# Designing a minibinder against NolA

A tyrosine stands out from one helix of the nodulation protein NolA, with arginines and a methionine close by. Its ring offers a surface to lean on, and its hydroxyl offers a hydrogen bond. The site around it was the target for an 84-residue helical minibinder.

NolA sequence (possibly a single domain of the protein): MKIGELSQRTGIPARMLRYYEEQGLLASERSANGYRAYDEADVERATRARGLVQAGLSTRLAKVVLDVERQCALAQPTCSRELAEMLATELSALDDRLACLTKSRDAVARYLTLTRNGDLVGAA

Starting binder: SDEADRRFRRLVLPRVRPRLARAFREAGLPESGQRFDAAKSLTHQSIFDAVDAMPPDASEDEVYATAARTYERRIRELVAEALQ

The two are predicted to dock like this:
């Protein structure tokens, strides 16, 4: 499919999809006619990329997550020591984001408990 | 068009990082790292959403003005959120 159809299918603006491609969040193949061609896997990948950014990940960190998920789906994933050390740096960035989200989550949970609504913690 | 989209990406998107960095600096926040990078990505998304909502016959000047108005607003909101 062309980028216009991918945009319709995902609800993501075409300019954002091109930006995602520049950031490495999408990969496209050139068709025989020279157009960028996308498939059903690209619909899922674009939707997940937007969700990761909306959840507070940078596009850089979202790319790391998507690349690792792709590797984990391979029958024989590999990782050089050099790549592993670079991924450890990205893992530290994920830990920082998780700590921030956990602090925010804990503040909401405490408020619910203090207002006698602690039964709702974890129910949503 | 493709050419208009390339001009938009070349002329508008590079303005976000320095404006965000200045706003973070003035608020006493780090101009790098996870919070900064996430704010930059969210600001880009807000621009794309705002421009996509414009009439298809909007001029390039109108598109650029909308984009600038959008990132100025989002940067202020994201700084305020970071200070909480």
């Amino acid at each position: 499919m062309k980028i216009g159809e991918l945009s319709q299918r995902t609800g993501i603006p075409a300019r954002m999809l091109r930006y995602y491609e520049e950031q490495g969040l999408l990969a496209s193949e050139r068709s025989a006619n020279g157009y960028r061609a996308y498939d059903e896997a690209d619909v899922e990948r674009a939707t997940r990329a937007r969700g990761l950014v909306q959840a507070g990940l940078s596009t850089r960190l979202a790319k790391v997550v998507l690349d690792v998920e792709r590797q984990c789906a391979l029958a024989q994933p590999t990782c050089s020591r050099e790549l592993a050390e670079m991924l450890a740096t990205e893992l530290s960035a994920l830990d920082d984001r998780l700590a921030c989200l956990t602090k925010s989550r804990d503040a909401v949970a405490r408020y619910l408990t203090l207002t006698r609504n602690g039964d709702l913690v974890g129910a949503a | 068009s493709d050419e208009a989209d390339r001009r938009f990406r070349r002329l508008v998107l590079p303005r976000v990082r320095p404006r965000l960095a200045r706003a973070f600096r003035e608020a006493g926040l780090p101009e790098s790292g996870q919070r900064f990078d996430a704010a930059k990505s969210l600001t880009h998304q807000s621009i794309f959403d705002a421009v996509d909502a414009m009439p298809p016959d909007a001029s390039e000047d109108e598109v650029y003005a909308t984009a600038a108005r959008t990132y100025e607003r989002r940067i202020r909101e994201l700084v305020a959120e970071a200070l909480q």

Every structure and outcome here was computed, and no measured affinity backs any of them.

The binder began with two helices against NolA. The first faced the target's Arg15, Arg18 and Glu22. The second ran past the target's Pro13, Met16, Tyr19 and Val53 to the loop carrying Ser58. A script chose the mutations, and each design was compared with the parent, meaning the best design up to that point. All mutated positions belong to the binder.

## Nonpolar contacts on the two helices

Leu42→Pro made a far poorer predicted binder. Leu42, in the second helix, had rested against NolA's Val53, whereas the mutant could not be placed on the target with confidence. Proline lacks the backbone NH that a helix uses for hydrogen bonding, so it probably disturbed the helix as well as removing the leucine.

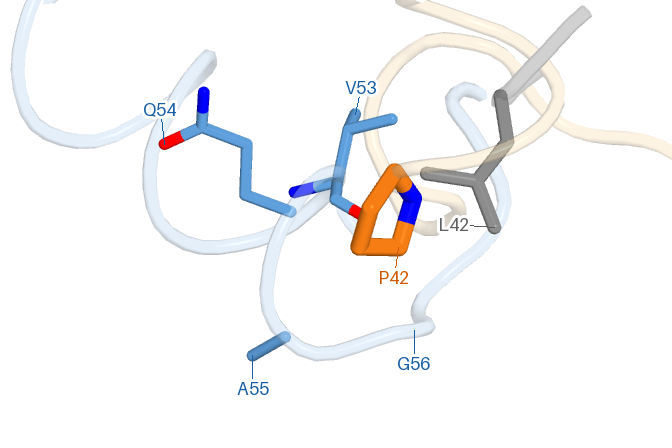
Leu42→Pro laid onto the parent's pose near NolA's Val53 and Gln54, with the old side chain in gray, the new one in orange and target residues in blue. Dashes in these pictures mark polar contacts in a single prediction; the text goes by what most predictions agree on, which may be fewer bonds.

Phe8→Leu also ranked far lower. In the first helix, Phe8 had lain against the target's Arg15, and with leucine no reliable complex emerged. An aromatic face pairs well with arginine's flat, positively charged end, which may be why another hydrophobic side chain was no substitute.

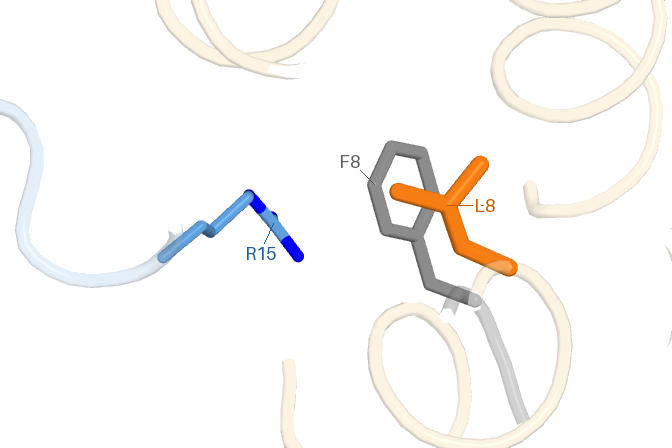
Phe8→Leu beside NolA's Arg15.

## Around Ser58 and Thr59

With Ser41→Asp, the modelled interaction got stronger. The serine, in the second helix, had touched NolA's Ser58 and hydrogen-bonded to the backbone of Thr59. Aspartate kept these contacts, settled against Thr59 and added hydrogen bonds to the side chains of Thr59 and Tyr19. A carboxylate can accept bonds from several donors at once, which probably suited this cluster.

Nearby, the binder's Gln34 picked up contacts with the target's Ser58 and Leu61, and its Ala38 met Ser58. Binder Asp5 lost its packing against Arg15, and Asp49 its salt bridge to Arg50. This design became the parent.

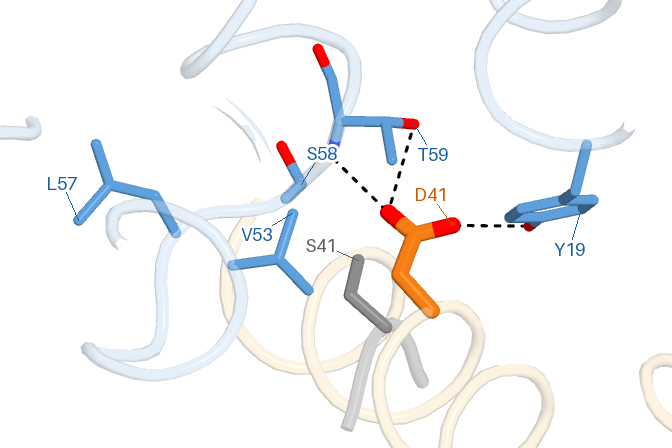
Ser41→Asp among NolA's Tyr19, Ser58 and Thr59.

Gln34→Leu together with Leu42→Tyr ranked far lower. Gln34 had hydrogen-bonded to NolA's Ser58 and leaned on Leu61, while Leu42 only grazed Val53 and Gln54 in this parent. The double mutant had no dependable binding mode. Leucine cannot make glutamine's hydrogen bond, and tyrosine may have been too bulky, but the two effects could not be separated.

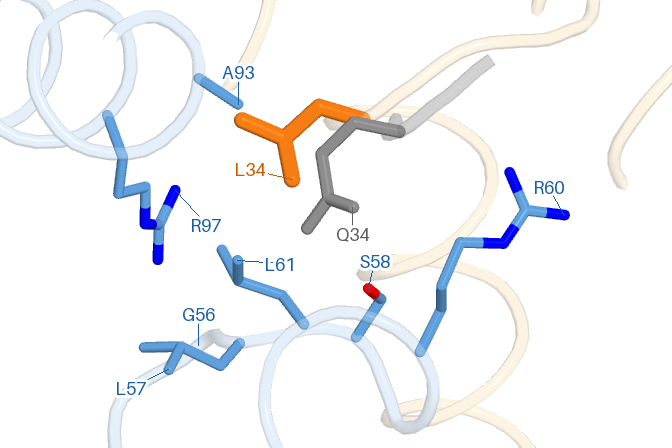
Gln34→Leu near NolA's Ser58, Arg60 and Leu61.

## Along the Tyr19 helix

Arg9→Glu left predicted binding about where it was. The arginine, in the first helix, had sat close to NolA's Arg18, positive against positive, and glutamate turned that into a salt bridge. Exposed charges are screened by water, which may explain why the better-looking pairing earned nothing. The parent kept Arg9.

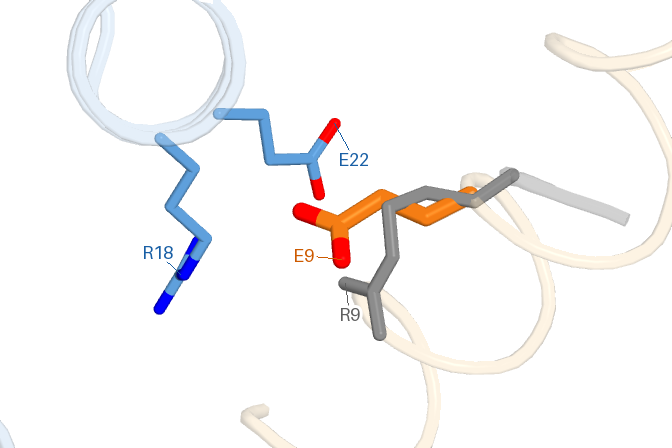
Arg9→Glu with NolA's Arg18 and Glu22.

Leu13→Gln and His44→Leu, made together, produced a better predicted binder. Leu13, in the first helix, had made no consistent contact, and glutamine just reached the target's Tyr19 and Glu22. In the second helix, His44 had both pressed against Tyr19 and hydrogen-bonded to it, and leucine kept only the packing. Binder Gln34 gained a hydrogen bond to the backbone of NolA's Gly56, while Ala38 left Ser58 and Gln45 lost its bond to Tyr20.

Leucine may have suited the tyrosine ring, and glutamine the polar rim, but neither was tested alone. Both were carried forward.

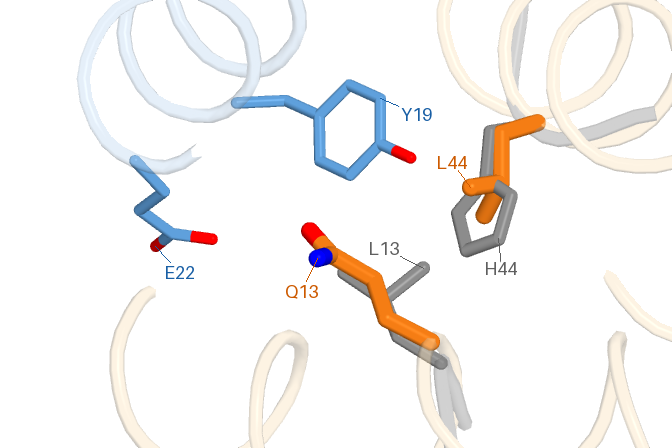
His44→Leu and Leu13→Gln around NolA's Tyr19 and Glu22.

## The edges of the interface

Asp49→Leu ranked about level with the parent. The aspartate, late in the second helix, had regained its salt bridge with NolA's Arg50 in that parent. Leucine rested on the target's Pro13 instead, and binder Ala38 returned to Ser58. Trading a charge pair for a nonpolar contact seemed to come out even, and Asp49 stayed.

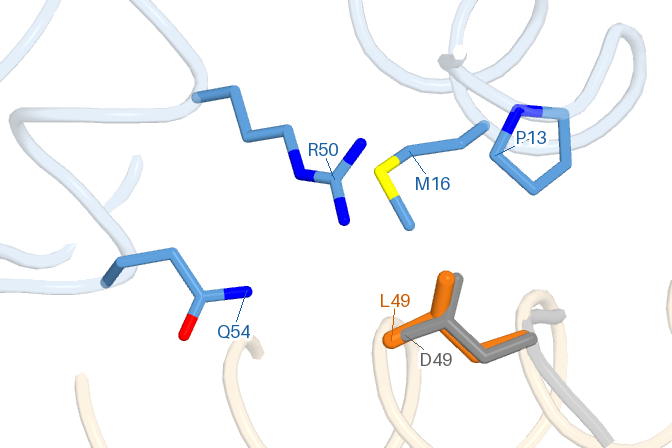
Asp49→Leu near NolA's Pro13, Met16 and Arg50.

Pro14→Glu strengthened the modelled interaction. Neither residue made steady contact with NolA, but neighbours in the first helix gained some: Arg9 now lay against the target's Arg15 and Arg18, and Gln13 against Tyr19. The benefit was probably indirect, with the removal of proline letting the helix sit more snugly. This design took over as parent.

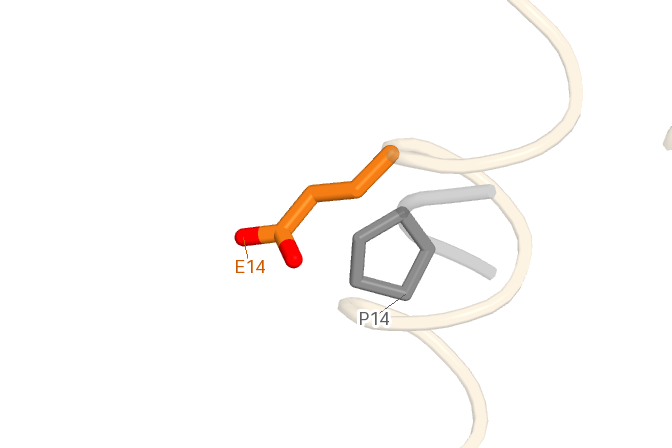
Pro14→Glu, with no target residue close enough to be drawn.

Asp37→Glu made no real difference to the ranking. In the second helix, Asp37 had only brushed NolA's Ser58 and Arg60, and glutamate brushed Ser58 alone. The longer acid found no new partner and was not kept.

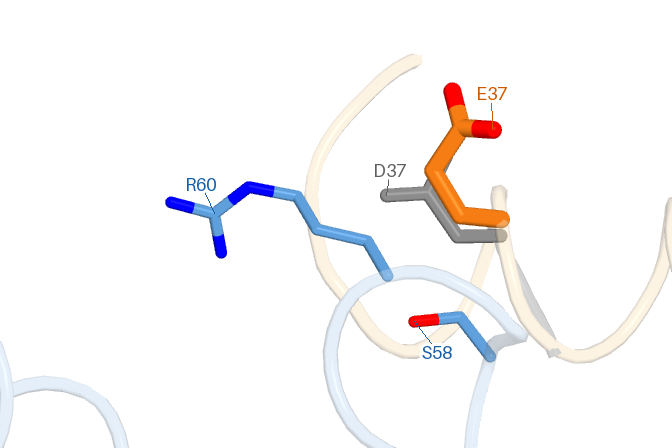
Asp37→Glu beside NolA's Ser58 and Arg60.

## From Arg15 across to Val53

Pairing Phe8→Tyr with Gln13→Asp gave a far poorer predicted binder. Tyrosine still lay against NolA's Arg15, as phenylalanine had. Gln13, however, had been resting on Tyr19 and hydrogen-bonding to Glu22, and aspartate held neither contact. Binder Asp5 also lost its salt bridge with Arg15 and gained packing against Arg18.

A shorter, negative side chain is a plausible misfit near the target's Glu22. Still, the extra hydroxyl at position 8 could have contributed too.

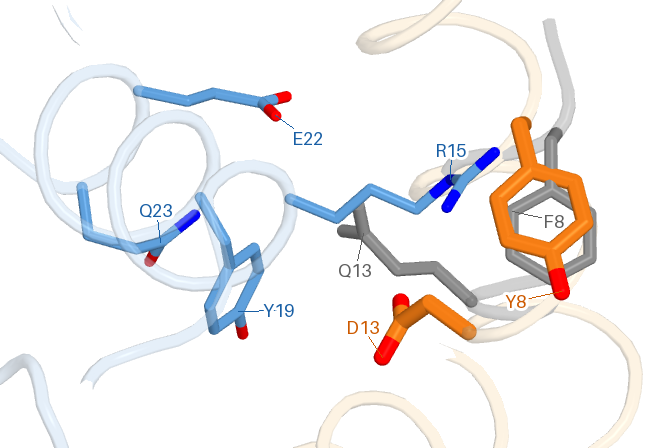
Gln13→Asp and Phe8→Tyr with NolA's Arg15, Tyr19 and Glu22.

Asp37→Tyr with Ala38→Thr ranked far below the parent. Both original residues had only skimmed the target, Asp37 at Ser58 and Arg60, and Ala38 along the loop from Gly56 to Ser58. The mutant yielded no trustworthy placement. Larger side chains may have crowded that loop, and threonine is less at home in a helix than alanine, though neither mutation could be singled out.

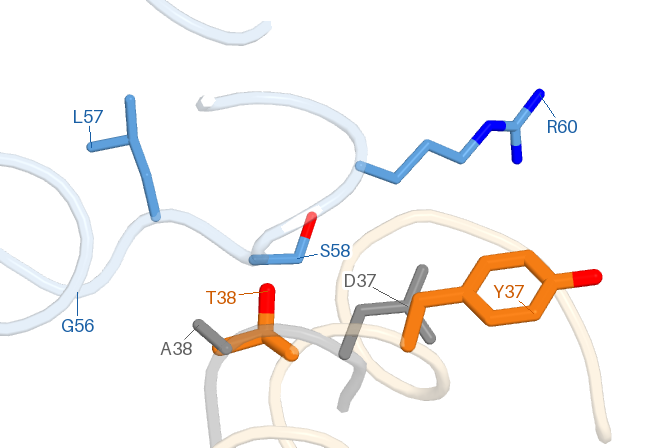
Ala38→Thr and Asp37→Tyr beside NolA's Gly56, Leu57, Ser58 and Arg60.

After Leu42→Glu, the modelled interaction was weaker. Leucine had lain against NolA's Val53, and glutamate made no lasting contact with the target. Valine offers a carboxylate nothing to bond with, so this spot appeared to prefer a nonpolar partner.

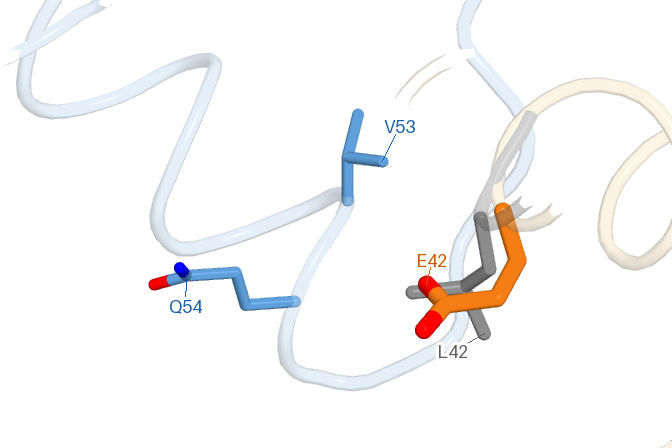
Leu42→Glu next to NolA's Val53 and Gln54.

The combination of Gln45→Met and Asp52→Val was a poorer predicted binder. Both sit in the second helix. Methionine kept glutamine's contacts with NolA's Met16 and Arg50 and extended to Val53 and Gln54, while valine touched Pro13 just as aspartate had. Meanwhile, binder Phe48 came away from the target's Tyr19. That loss may have outweighed methionine's wider reach, but which mutation caused it remained unclear.

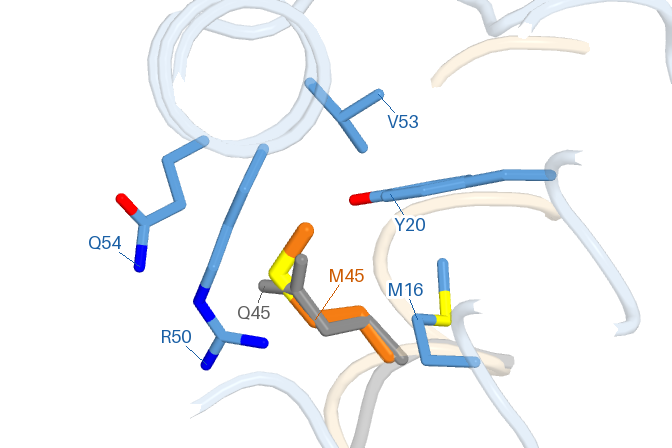
Gln45→Met among NolA's Met16, Arg50, Val53 and Gln54.

Phe8→Met ranked lower than the parent. Methionine still lay against NolA's Arg15, and binder Val51 joined it there, so no lost contact accounted for the drop. Taken with the leucine result, this suggested that the kind of contact mattered, with a flat ring suiting the arginine better than an aliphatic chain.

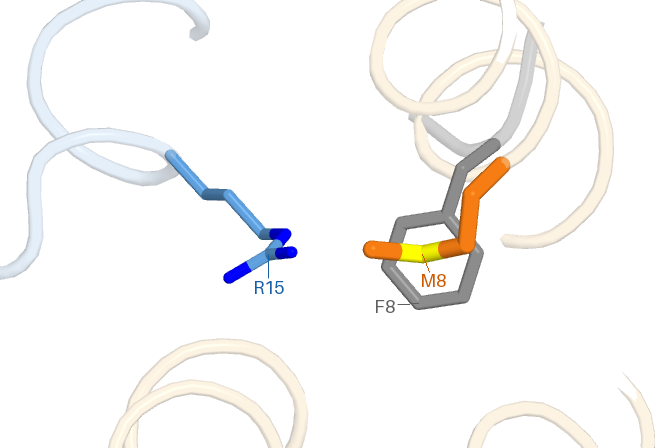
Phe8→Met against NolA's Arg15.

## Polar contacts at the centre and rim

Asp41→Gly greatly weakened the modelled interaction. Aspartate had hydrogen-bonded to NolA's Tyr19 and to both the side chain and backbone of Thr59. Glycine lost all of this and merely grazed Val53, and binder Lys40 lost its own hydrogen bond to Tyr19. Glycine also tends to loosen helices, but together with the serine comparison, the result pointed to the carboxylate as an anchor.

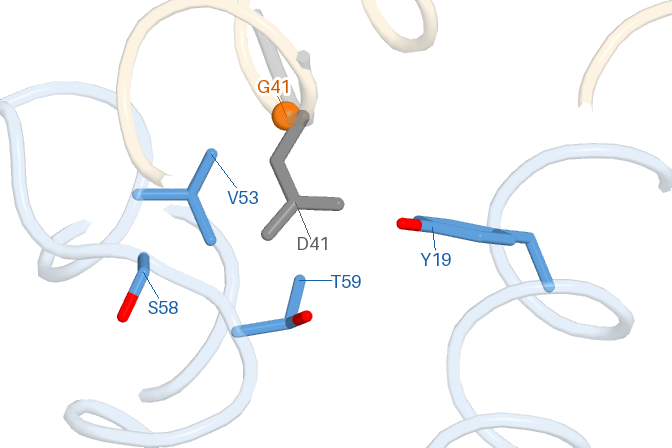
Asp41→Gly with NolA's Tyr19, Val53, Ser58 and Thr59.

With Asp2→Glu, predicted binding was essentially unchanged. At the start of the first helix, aspartate had formed a salt bridge with NolA's Arg18, whereas glutamate made only glancing contact with Arg36. That exposed bridge apparently counted for little, and the parent stood.

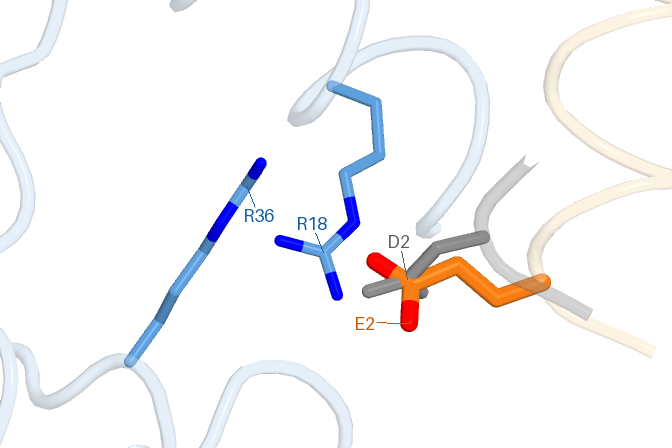
Asp2→Glu near NolA's Arg18 and Arg36.

Asp37→Ser alongside Asp52→Tyr ranked lower. Serine kept a faint contact with NolA's Ser58 but not Arg60, and tyrosine rested on Pro13 as aspartate had. Binder Phe48 again lost touch with the target's Tyr19. Both designs that replaced Asp52 shared this loss, hinting that the position influenced how the helix sat, although each carried a second mutation.

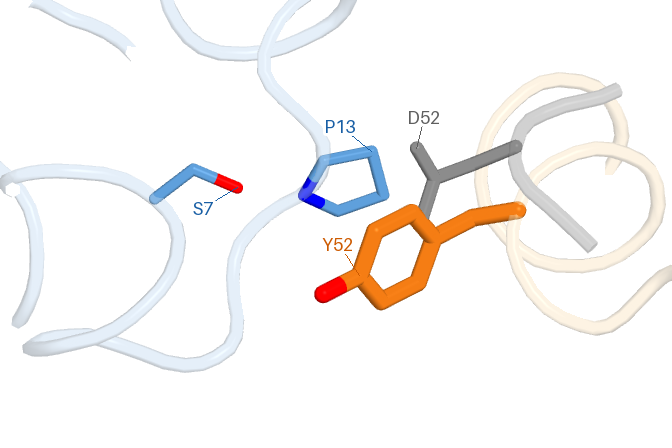
Asp52→Tyr near NolA's Ser7 and Pro13.

## The assembled interface

The best design overall carried Leu13→Gln, Pro14→Glu, Ser41→Asp and His44→Leu. It was a far better predicted binder than the starting sequence, and its interface was modelled with confidence.

Final binder: SDEADRRFRRLVQERVRPRLARAFREAGLPESGQRFDAAKDLTLQSIFDAVDAMPPDASEDEVYATAARTYERRIRELVAEALQ

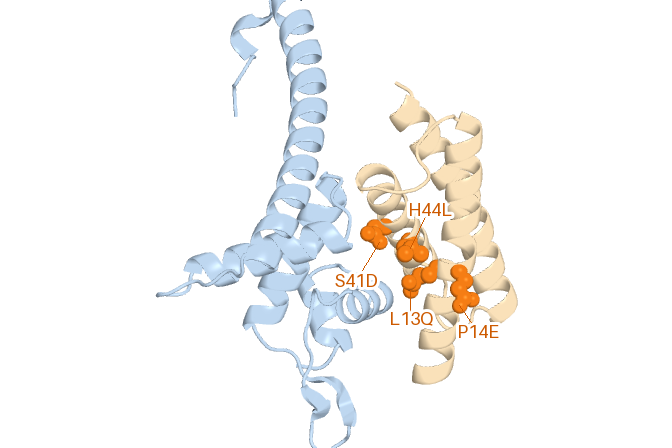
The whole final complex, with NolA in pale blue, the binder in pale orange and the side chains that differ from the start as orange spheres.

## What NolA wants from a binder

The predictions favored a polar anchor with close packing around it. The clearest preferences were for aspartate at binder position 41, bonding to NolA's Tyr19 and Thr59, phenylalanine at 8 against Arg15, and leucine at 42 against Val53.

In the best model, the target's Tyr19 was surrounded by binder Gln13, Lys40, Asp41, Leu44 and Phe48, with Phe48 also covering Arg15 and Met16. Glutamine at 13 and leucine at 44 were favored as a pair. Binder Gln34 reached Ser58 and Leu61, and Gln45 reached Met16 and Arg50, though neither was tested alone. Away from the target, position 14 did better with glutamate than with proline.

The predictions argued against aliphatic replacements at 8, glycine at 41, and proline or an acid at 42. They also disfavored enlarging 37 and 38 together and, more tentatively, placing an acid at 13 or replacing Asp52. Making or breaking outer salt bridges at 2, 9 and 49 changed little. Across these designs, the models rewarded a good fit around NolA's Arg15, Tyr19 and Thr59 more than charge pairs at the rim.